Student: How does a small binder grip a surface that mixes greasy patches with acidic side chains?

Tutor: It has to cover the hydrocarbon while leaving the charges with water or polar partners. That is the problem posed by this DUF1877 domain-containing protein from Planctomycetota. Every structure and outcome here is a model's prediction, not a laboratory measurement.

Student: The target is: MGILSDFFIADPTRAPNYAGGDAFDAADQCQLKSITPLQAAQFLAVLRGREYDVDLLGEFQLITPEDAEEWTTTVPQDMLEGLARIGDVEITDIAAQFAQATAEELGWSPDDFAPIVADLSTLARRAAETGKEMYLWNSL

The starting 63-residue minibinder is: NTARNLAILIRMYLRADQRSEGEDRVPVSVKLPDGRVVEVYVSEEDKAILDAFLRKHFGVELQ

Backbone model:
Amino acid sequence: MGILSDFFIADPTRAPNYAGGDAFDAADQCQLKSITPLQAAQFLAVLRGREYDVDLLGEFQLITPEDAEEWTTTVPQDMLEGLARIGDVEITDIAAQFAQATAEELGWSPDDFAPIVADLSTLARRAAETGKEMYLWNSL
Amino acid sequence: NTARNLAILIRMYLRADQRSEGEDRVPVSVKLPDGRVVEVYVSEEDKAILDAFLRKHFGVELQ
């Protein structure tokens, strides 16, 4: 599945205009594939130490039209904070948990997730340092 | 907001697969938690995938 998936950080007034991020600083983006609000909600469950539940999807607020061909949601503040707190010694364990949580949809290994966890943690720390919020953008 | 996110997830998963070549497609309906019905055109293979996805993550089945 080749869904474009960017986590990005921005002021809330700019976020709806992301549109693939050409006008956004490269350091404010983490460009992935196949990470939809479902995967993000599964990550949030891991970060909270809980099992996934469908109500977690509702915590990612859609800020673009539902009937579009690309979409942006907010990322909950506690997810941003949880990502920012991941230290180097935790990356391997968290990557394994992300891989397990998404196994049926993605089938990626913990090794595939380790650099993703590291990159998302770096992005989240940058958001905290610069006073920005985190968002998830998807395009087909 | 859960129903809105479910609606976009259905479109993402099916629209990504619908870029694949050459499959006959049939209409299927999904009733969202907010009462809306979304109709999508899918292959028989994608229909089974969508049904498993809906059951696993949302506790619903195709109509």

Trial 1 is N1R. The binder's Asn1 rests against target Gly58 and Gln61 and hydrogen-bonds to the backbone of Gly58 and Phe60. How would the mutation change the interaction?

Tutor: It is predicted to weaken it. No reliable pose emerges, so the cause is unclear. The start remains the reference, our best design so far.

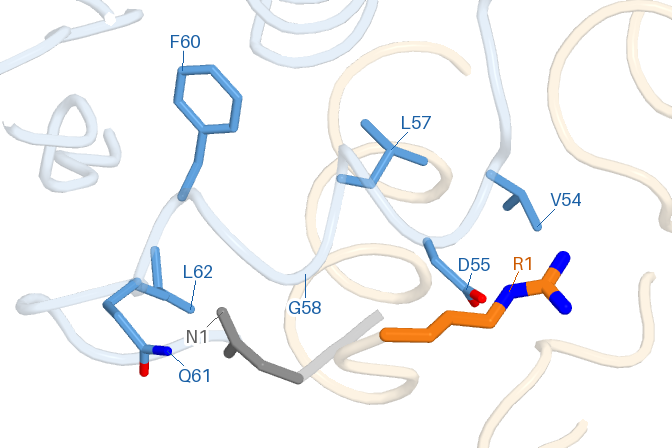
N1R overlaid on the earlier pose near target Gly58, Phe60 and Gln61, with the old side chain gray, the new one orange and target residues blue. Each close-up shows one of several predicted models, with close polar atoms joined by dashes; a bond that most other predictions lack is treated as absent in the text.

Student: Trial 2 combines R4K, L14Y and H57Y. Arg4 touches target Leu62, Leu14 has no stable partner, and His57, on the second helix, contacts Leu38 and hydrogen-bonds to Glu105. Would this beat the reference?

Tutor: Most likely, yes, and it becomes the reference. Tyr57 keeps those contacts, adds packing and a backbone hydrogen bond with target Tyr52, and bonds to Glu104. Lys4 shifts to Glu66, Tyr14 stays uninvolved, and binder Lys56 and Phe58 lose some contacts. A ring with a polar tip plausibly suits this greasy, acid-edged patch, though no mutation is isolated.

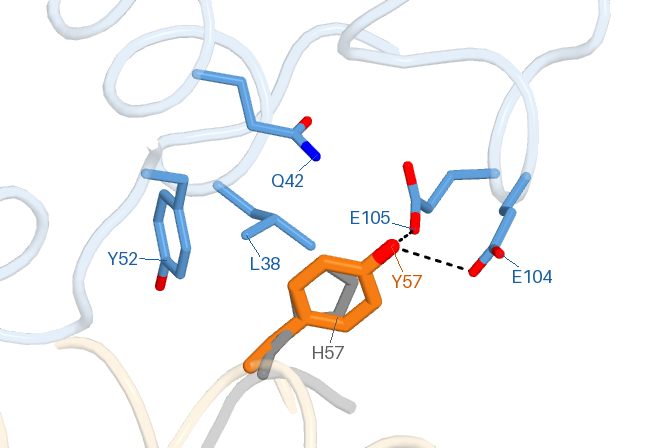
H57Y beside target Leu38, Tyr52, Glu104 and Glu105.

Student: Trial 3 is R11K, on the first helix. In the reference, Arg11 lies against target Trp71. What's that likely to do to binding?

Tutor: Likely enhance it, so Lys11 is carried forward. It still touches Trp71, and adds a salt bridge with Asp67 and a hydrogen bond to the Ala68 backbone. Lysine's compact charged tip may fit this acidic loop better.

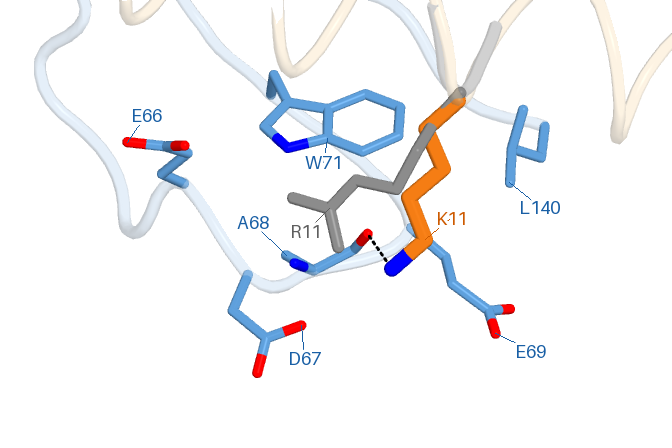
R11K beside target Asp67, Ala68 and Trp71.

Student: Trial 4 brings N1S, N5H, A7R and R36S. Asn1 contacts target Gly58 and Gln61, Asn5 bonds to the Leu57 and Phe60 backbone, Ala7 touches Glu66, and Arg36 pairs with Glu66. How would you categorise the set?

Tutor: Affinity-enhancing, by prediction, and all four stay. His5 preserves the backbone bonds and adds packing on target Gly58. Both serines lack steady contacts, but Arg7 now bridges to Glu66. Supplying that charge from the first helix may help, though the credit can't be divided.

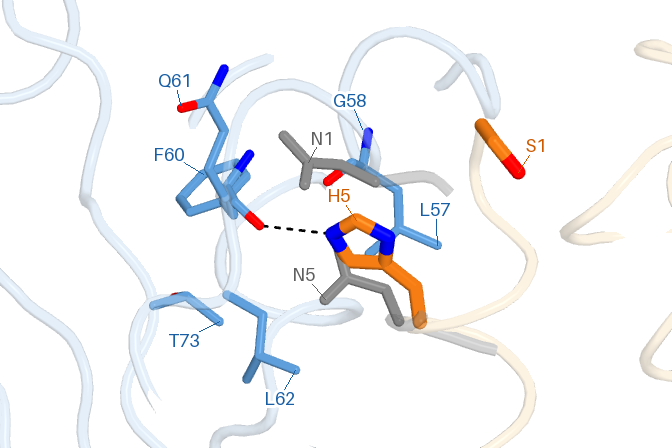
N5H and N1S near target Leu57, Gly58, Phe60 and Gln61.

Student: Trial 5 is T2I, I10A and R15G. Thr2 touches target Val54, Ile10 has no regular partner, and Arg15 pairs with Glu69 and touches Leu140. What happens to affinity?

Tutor: Predicted affinity rises, making this the reference. Ile2 stays on Val54, while Ala10 and Gly15 make no lasting contact. Isoleucine may suit the greasy valine better, but the contacts don't really explain the gain.

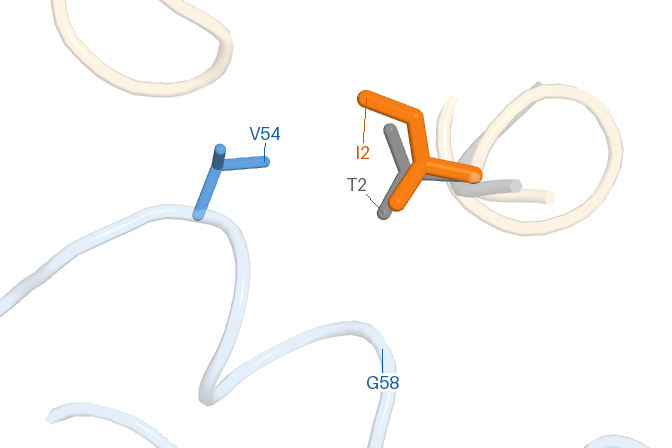
T2I beside target Val54 and Gly58.

Student: Trial 6 has L9Y, Q18S and Y57F. Leu9 sits on target Leu57, Gln18 grazes Glu66 and Asp67, and Tyr57 contacts Leu38, Tyr52 and Glu105. How would the interaction change?

Tutor: It would weaken greatly in the model. Phe57 keeps the packing but, lacking a hydroxyl, loses the Glu105 hydrogen bond. Tyr9 moves to target Pro37 and Leu38, and Ser18 has no steady contact. The missing hydroxyl or the extra bulk at binder position 9 could be responsible.

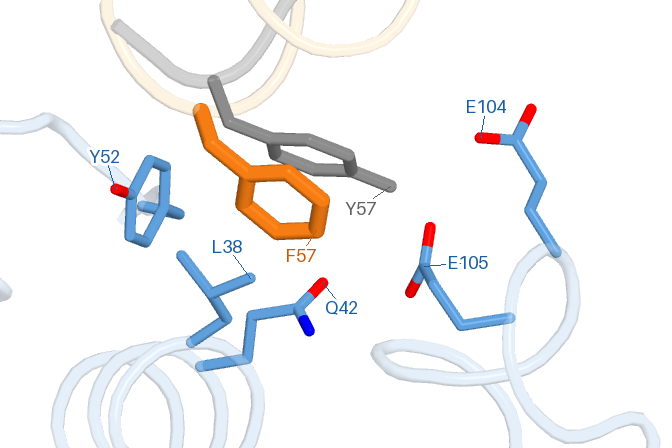
Y57F beside target Leu38, Tyr52 and Glu105.

Student: Trial 7 is I2V, K4R and Y57L. Ile2 touches target Val54, Lys4 lies on Leu62 and Glu66, and Tyr57 is as before. Would it beat the reference?

Tutor: Probably not; it is predicted to fall far short, with no trustworthy pose. Leucine can't offer tyrosine's ring or hydroxyl, but the other mutations may contribute.

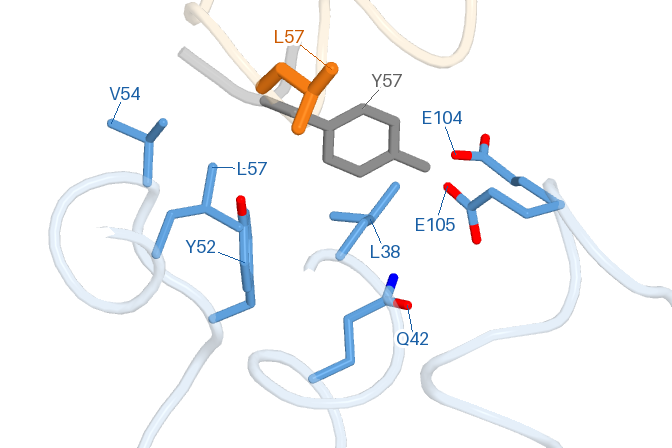
Y57L near target Leu38, Tyr52 and Glu105.

Student: Trial 8 combines R7Q, D17L, Y41K and Y57L. Arg7 pairs with target Glu66, Tyr57 occupies its usual patch, and Asp17 and Tyr41 have no stable partners. What's the likely effect?

Tutor: Binding is likely to diminish sharply. Leu57 holds only target Leu38, Gln7 hardly reaches Glu66, and Leu17 and Lys41 stay uninvolved. Losing polar links to both acidic regions is a plausible cause.

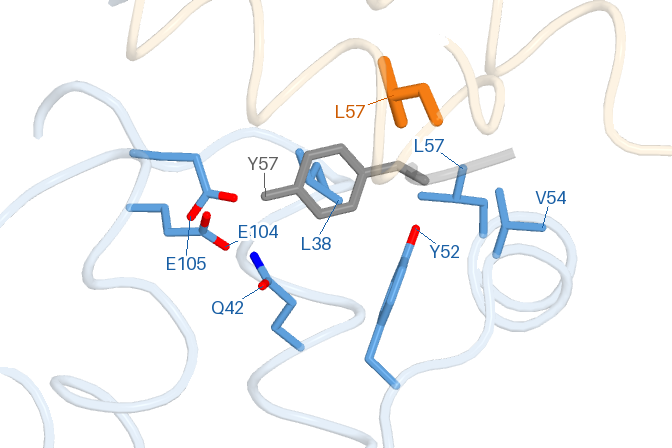
Y57L with target Leu38, Tyr52, Glu104 and Glu105.

Student: Trial 9 is K11L. Lys11 now touches target Trp71 and Leu140 and bonds to the Ala68 backbone. Which category?

Tutor: Affinity-reducing, the model says. Leu11 retains Trp71 but loses Leu140 and the hydrogen bond. The position seems to need a well-placed polar tip as well as a greasy stem.

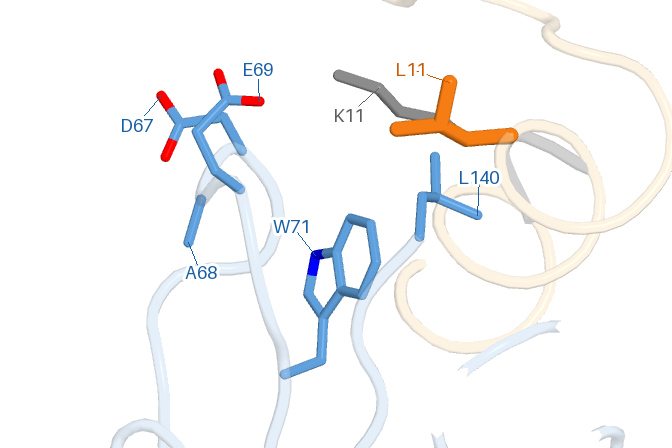
K11L beside target Ala68, Trp71 and Leu140.

Student: Trial 10 has R7A, M12L and F58V. Arg7 pairs with target Glu66, Met12 nestles among Ile3, Thr36, Trp71, Asn138 and Leu140, and Phe58 covers Val54 and Leu57. What happens to affinity?

Tutor: Computed affinity falls steeply. Leu12 keeps methionine's partners, but Ala7 loses Glu66, Val58 reaches only Val54, and binder Lys11 loses its backbone bond. Shortened side chains may be the cause, though matching contacts don't clear Leu12.

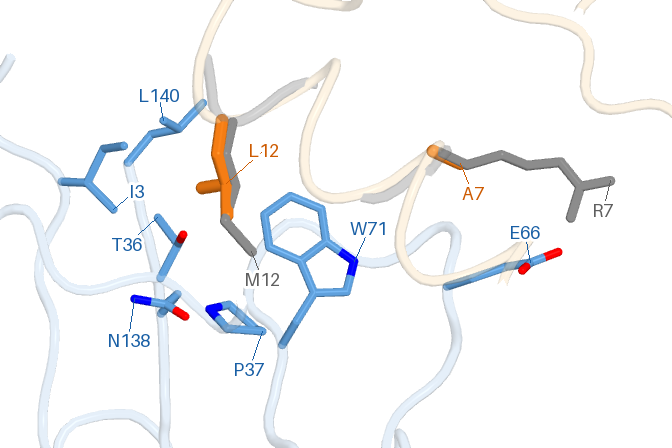
M12L and R7A with target Ile3, Thr36, Glu66, Trp71 and Leu140.

Student: Trial 11 is Y13M. Tyr13 rests on target Thr36 and hydrogen-bonds to it and Gln39. How would the interaction change?

Tutor: It is expected to weaken. Met13 loses both partners and only brushes Glu105. These polar residues probably favor tyrosine's hydroxyl over a thioether.

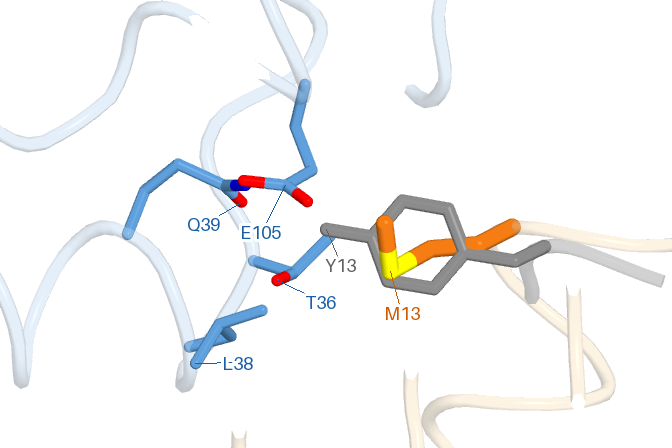
Y13M near target Thr36, Gln39 and Glu105.

Student: Trial 12 is H5Q, K11N, Y13E and Y57L. His5 and Lys11 bond to the target's backbone, Tyr13 to Thr36 and Gln39, and Tyr57 to Tyr52 and Glu105. Would it beat the reference?

Tutor: Probably not; it would fall far short, and the model can't place it confidently. Several hydrogen-bonding residues change, and the binder grows more negative against an acidic surface. Either could matter.

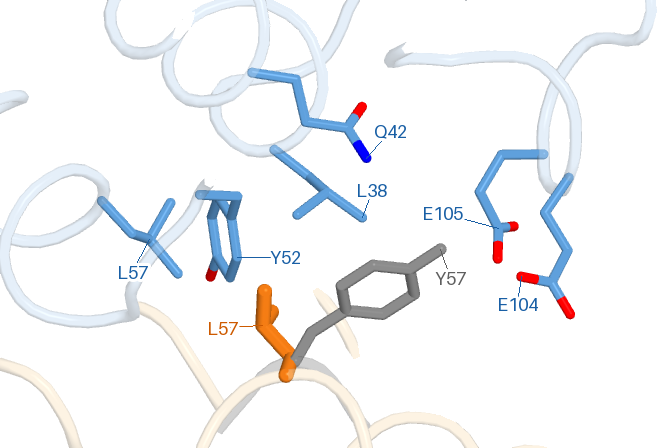
Y57L overlaid on the earlier pose near target Leu38, Tyr52 and Glu105.

Student: Trial 13 brings K4R, H5I and R7H. Lys4 touches target Leu62 and Glu66, His5 bonds to the Leu57 and Phe60 backbone, and Arg7 pairs with Glu66. What's that likely to do?

Tutor: Likely diminish binding greatly, with no dependable pose. Isoleucine's side chain can't hydrogen-bond and histidine is mostly uncharged, but these are only candidate explanations.

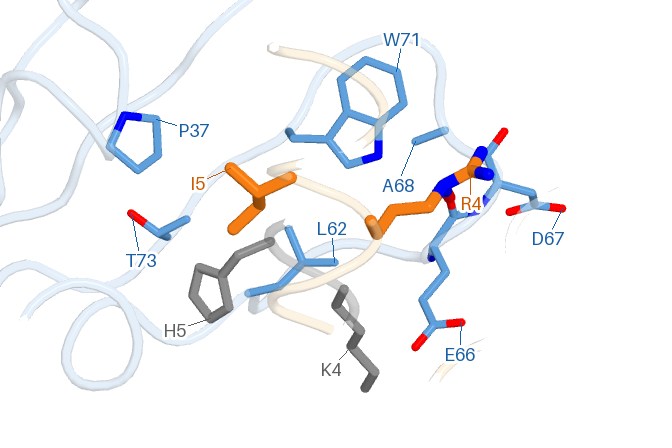
H5I and K4R near target Pro37, Leu62, Glu66 and Trp71.

Student: Trial 14 is L62I. The binder's Leu62, in its tail, has no steady target contact. Which category?

Tutor: Affinity-neutral, as predicted, so the reference stands. Ile62 is equally uninvolved, which presumably explains the tie.

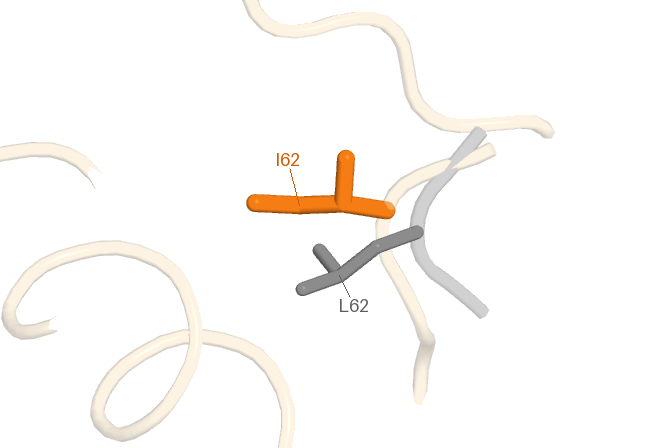
L62I, with no target residue near enough to draw.

Student: Trial 15 is Q18I. Gln18, in a loop, just skims target Glu66 and Asp67. What happens to affinity?

Tutor: Modelled affinity falls. Ile18 finds no stable partner, and binder Met12 trades target Leu140 for Pro37. The loop may shift, but the contacts give no clear reason.

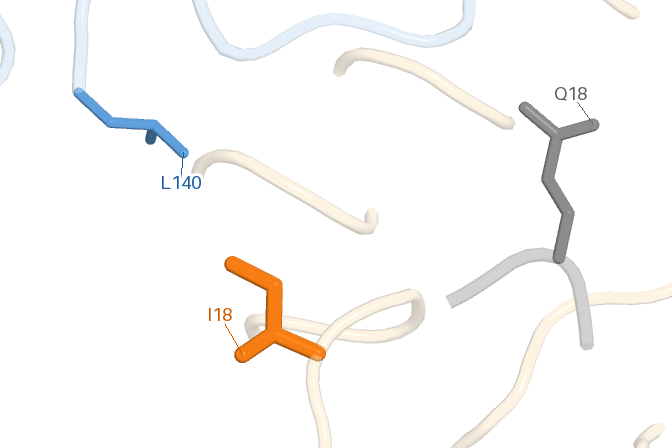
Q18I near target Leu140, with the old binder overlaid on the new pose.

Student: Trial 16 combines M12F, Q18F, Y57R and F58I. Met12 sits by target Trp71, Gln18 skims the acidic loop, Tyr57 contacts Leu38, Tyr52 and Glu105, and Phe58 covers Val54 and Leu57. How would the interaction change?

Tutor: It is predicted to weaken greatly, leaving no credible pose. Phe12 might crowd its pocket, and the second helix loses neighboring rings, but no single cause can be assigned.

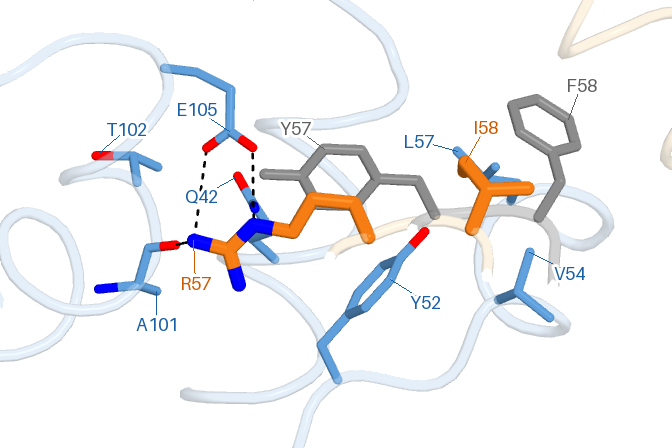
Y57R and F58I near target Tyr52, Val54, Leu57 and Glu105.

Student: Which design is best overall?

Tutor: The one from trial 5, carrying the mutations of trials 2 through 5. It is predicted to bind far better than the start, with a confident interface.

Its sequence is: SIAKHLRILAKMYYGADQRSEGEDRVPVSVKLPDGSVVEVYVSEEDKAILDAFLRKYFGVELQ

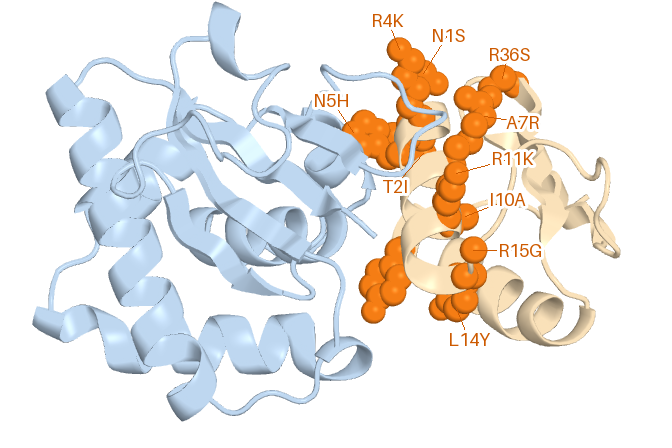
The final complex, with the target pale blue, the binder pale orange and side chains that differ from the start as orange spheres.

Student: So what does this target want from a binder?

Tutor: The predictions favor hydrophobic packing edged with hydrogen bonds and positive charges. On the binder's first helix, Ile2, Ile8, Leu9 and Met12 cover target Val54, Leu62, Leu57 and Trp71. His5 bonds to backbone, while Lys4 and Arg7 meet Glu66. Single mutations give the firmest evidence: lysine over arginine or leucine at 11, tyrosine over methionine at 13, and glutamine over isoleucine at 18.

On the second helix, the favored design uses Phe53 and Phe58 for packing, Lys56 for target Glu104, and Tyr57 to span Leu38, Tyr52 and Glu105. Every variant replacing that tyrosine fares far worse, though always alongside other mutations. The predictions argue against arginine at position 1, against removing the charge facing Glu66, and against swapping hydrogen-bonding tips for purely greasy ones.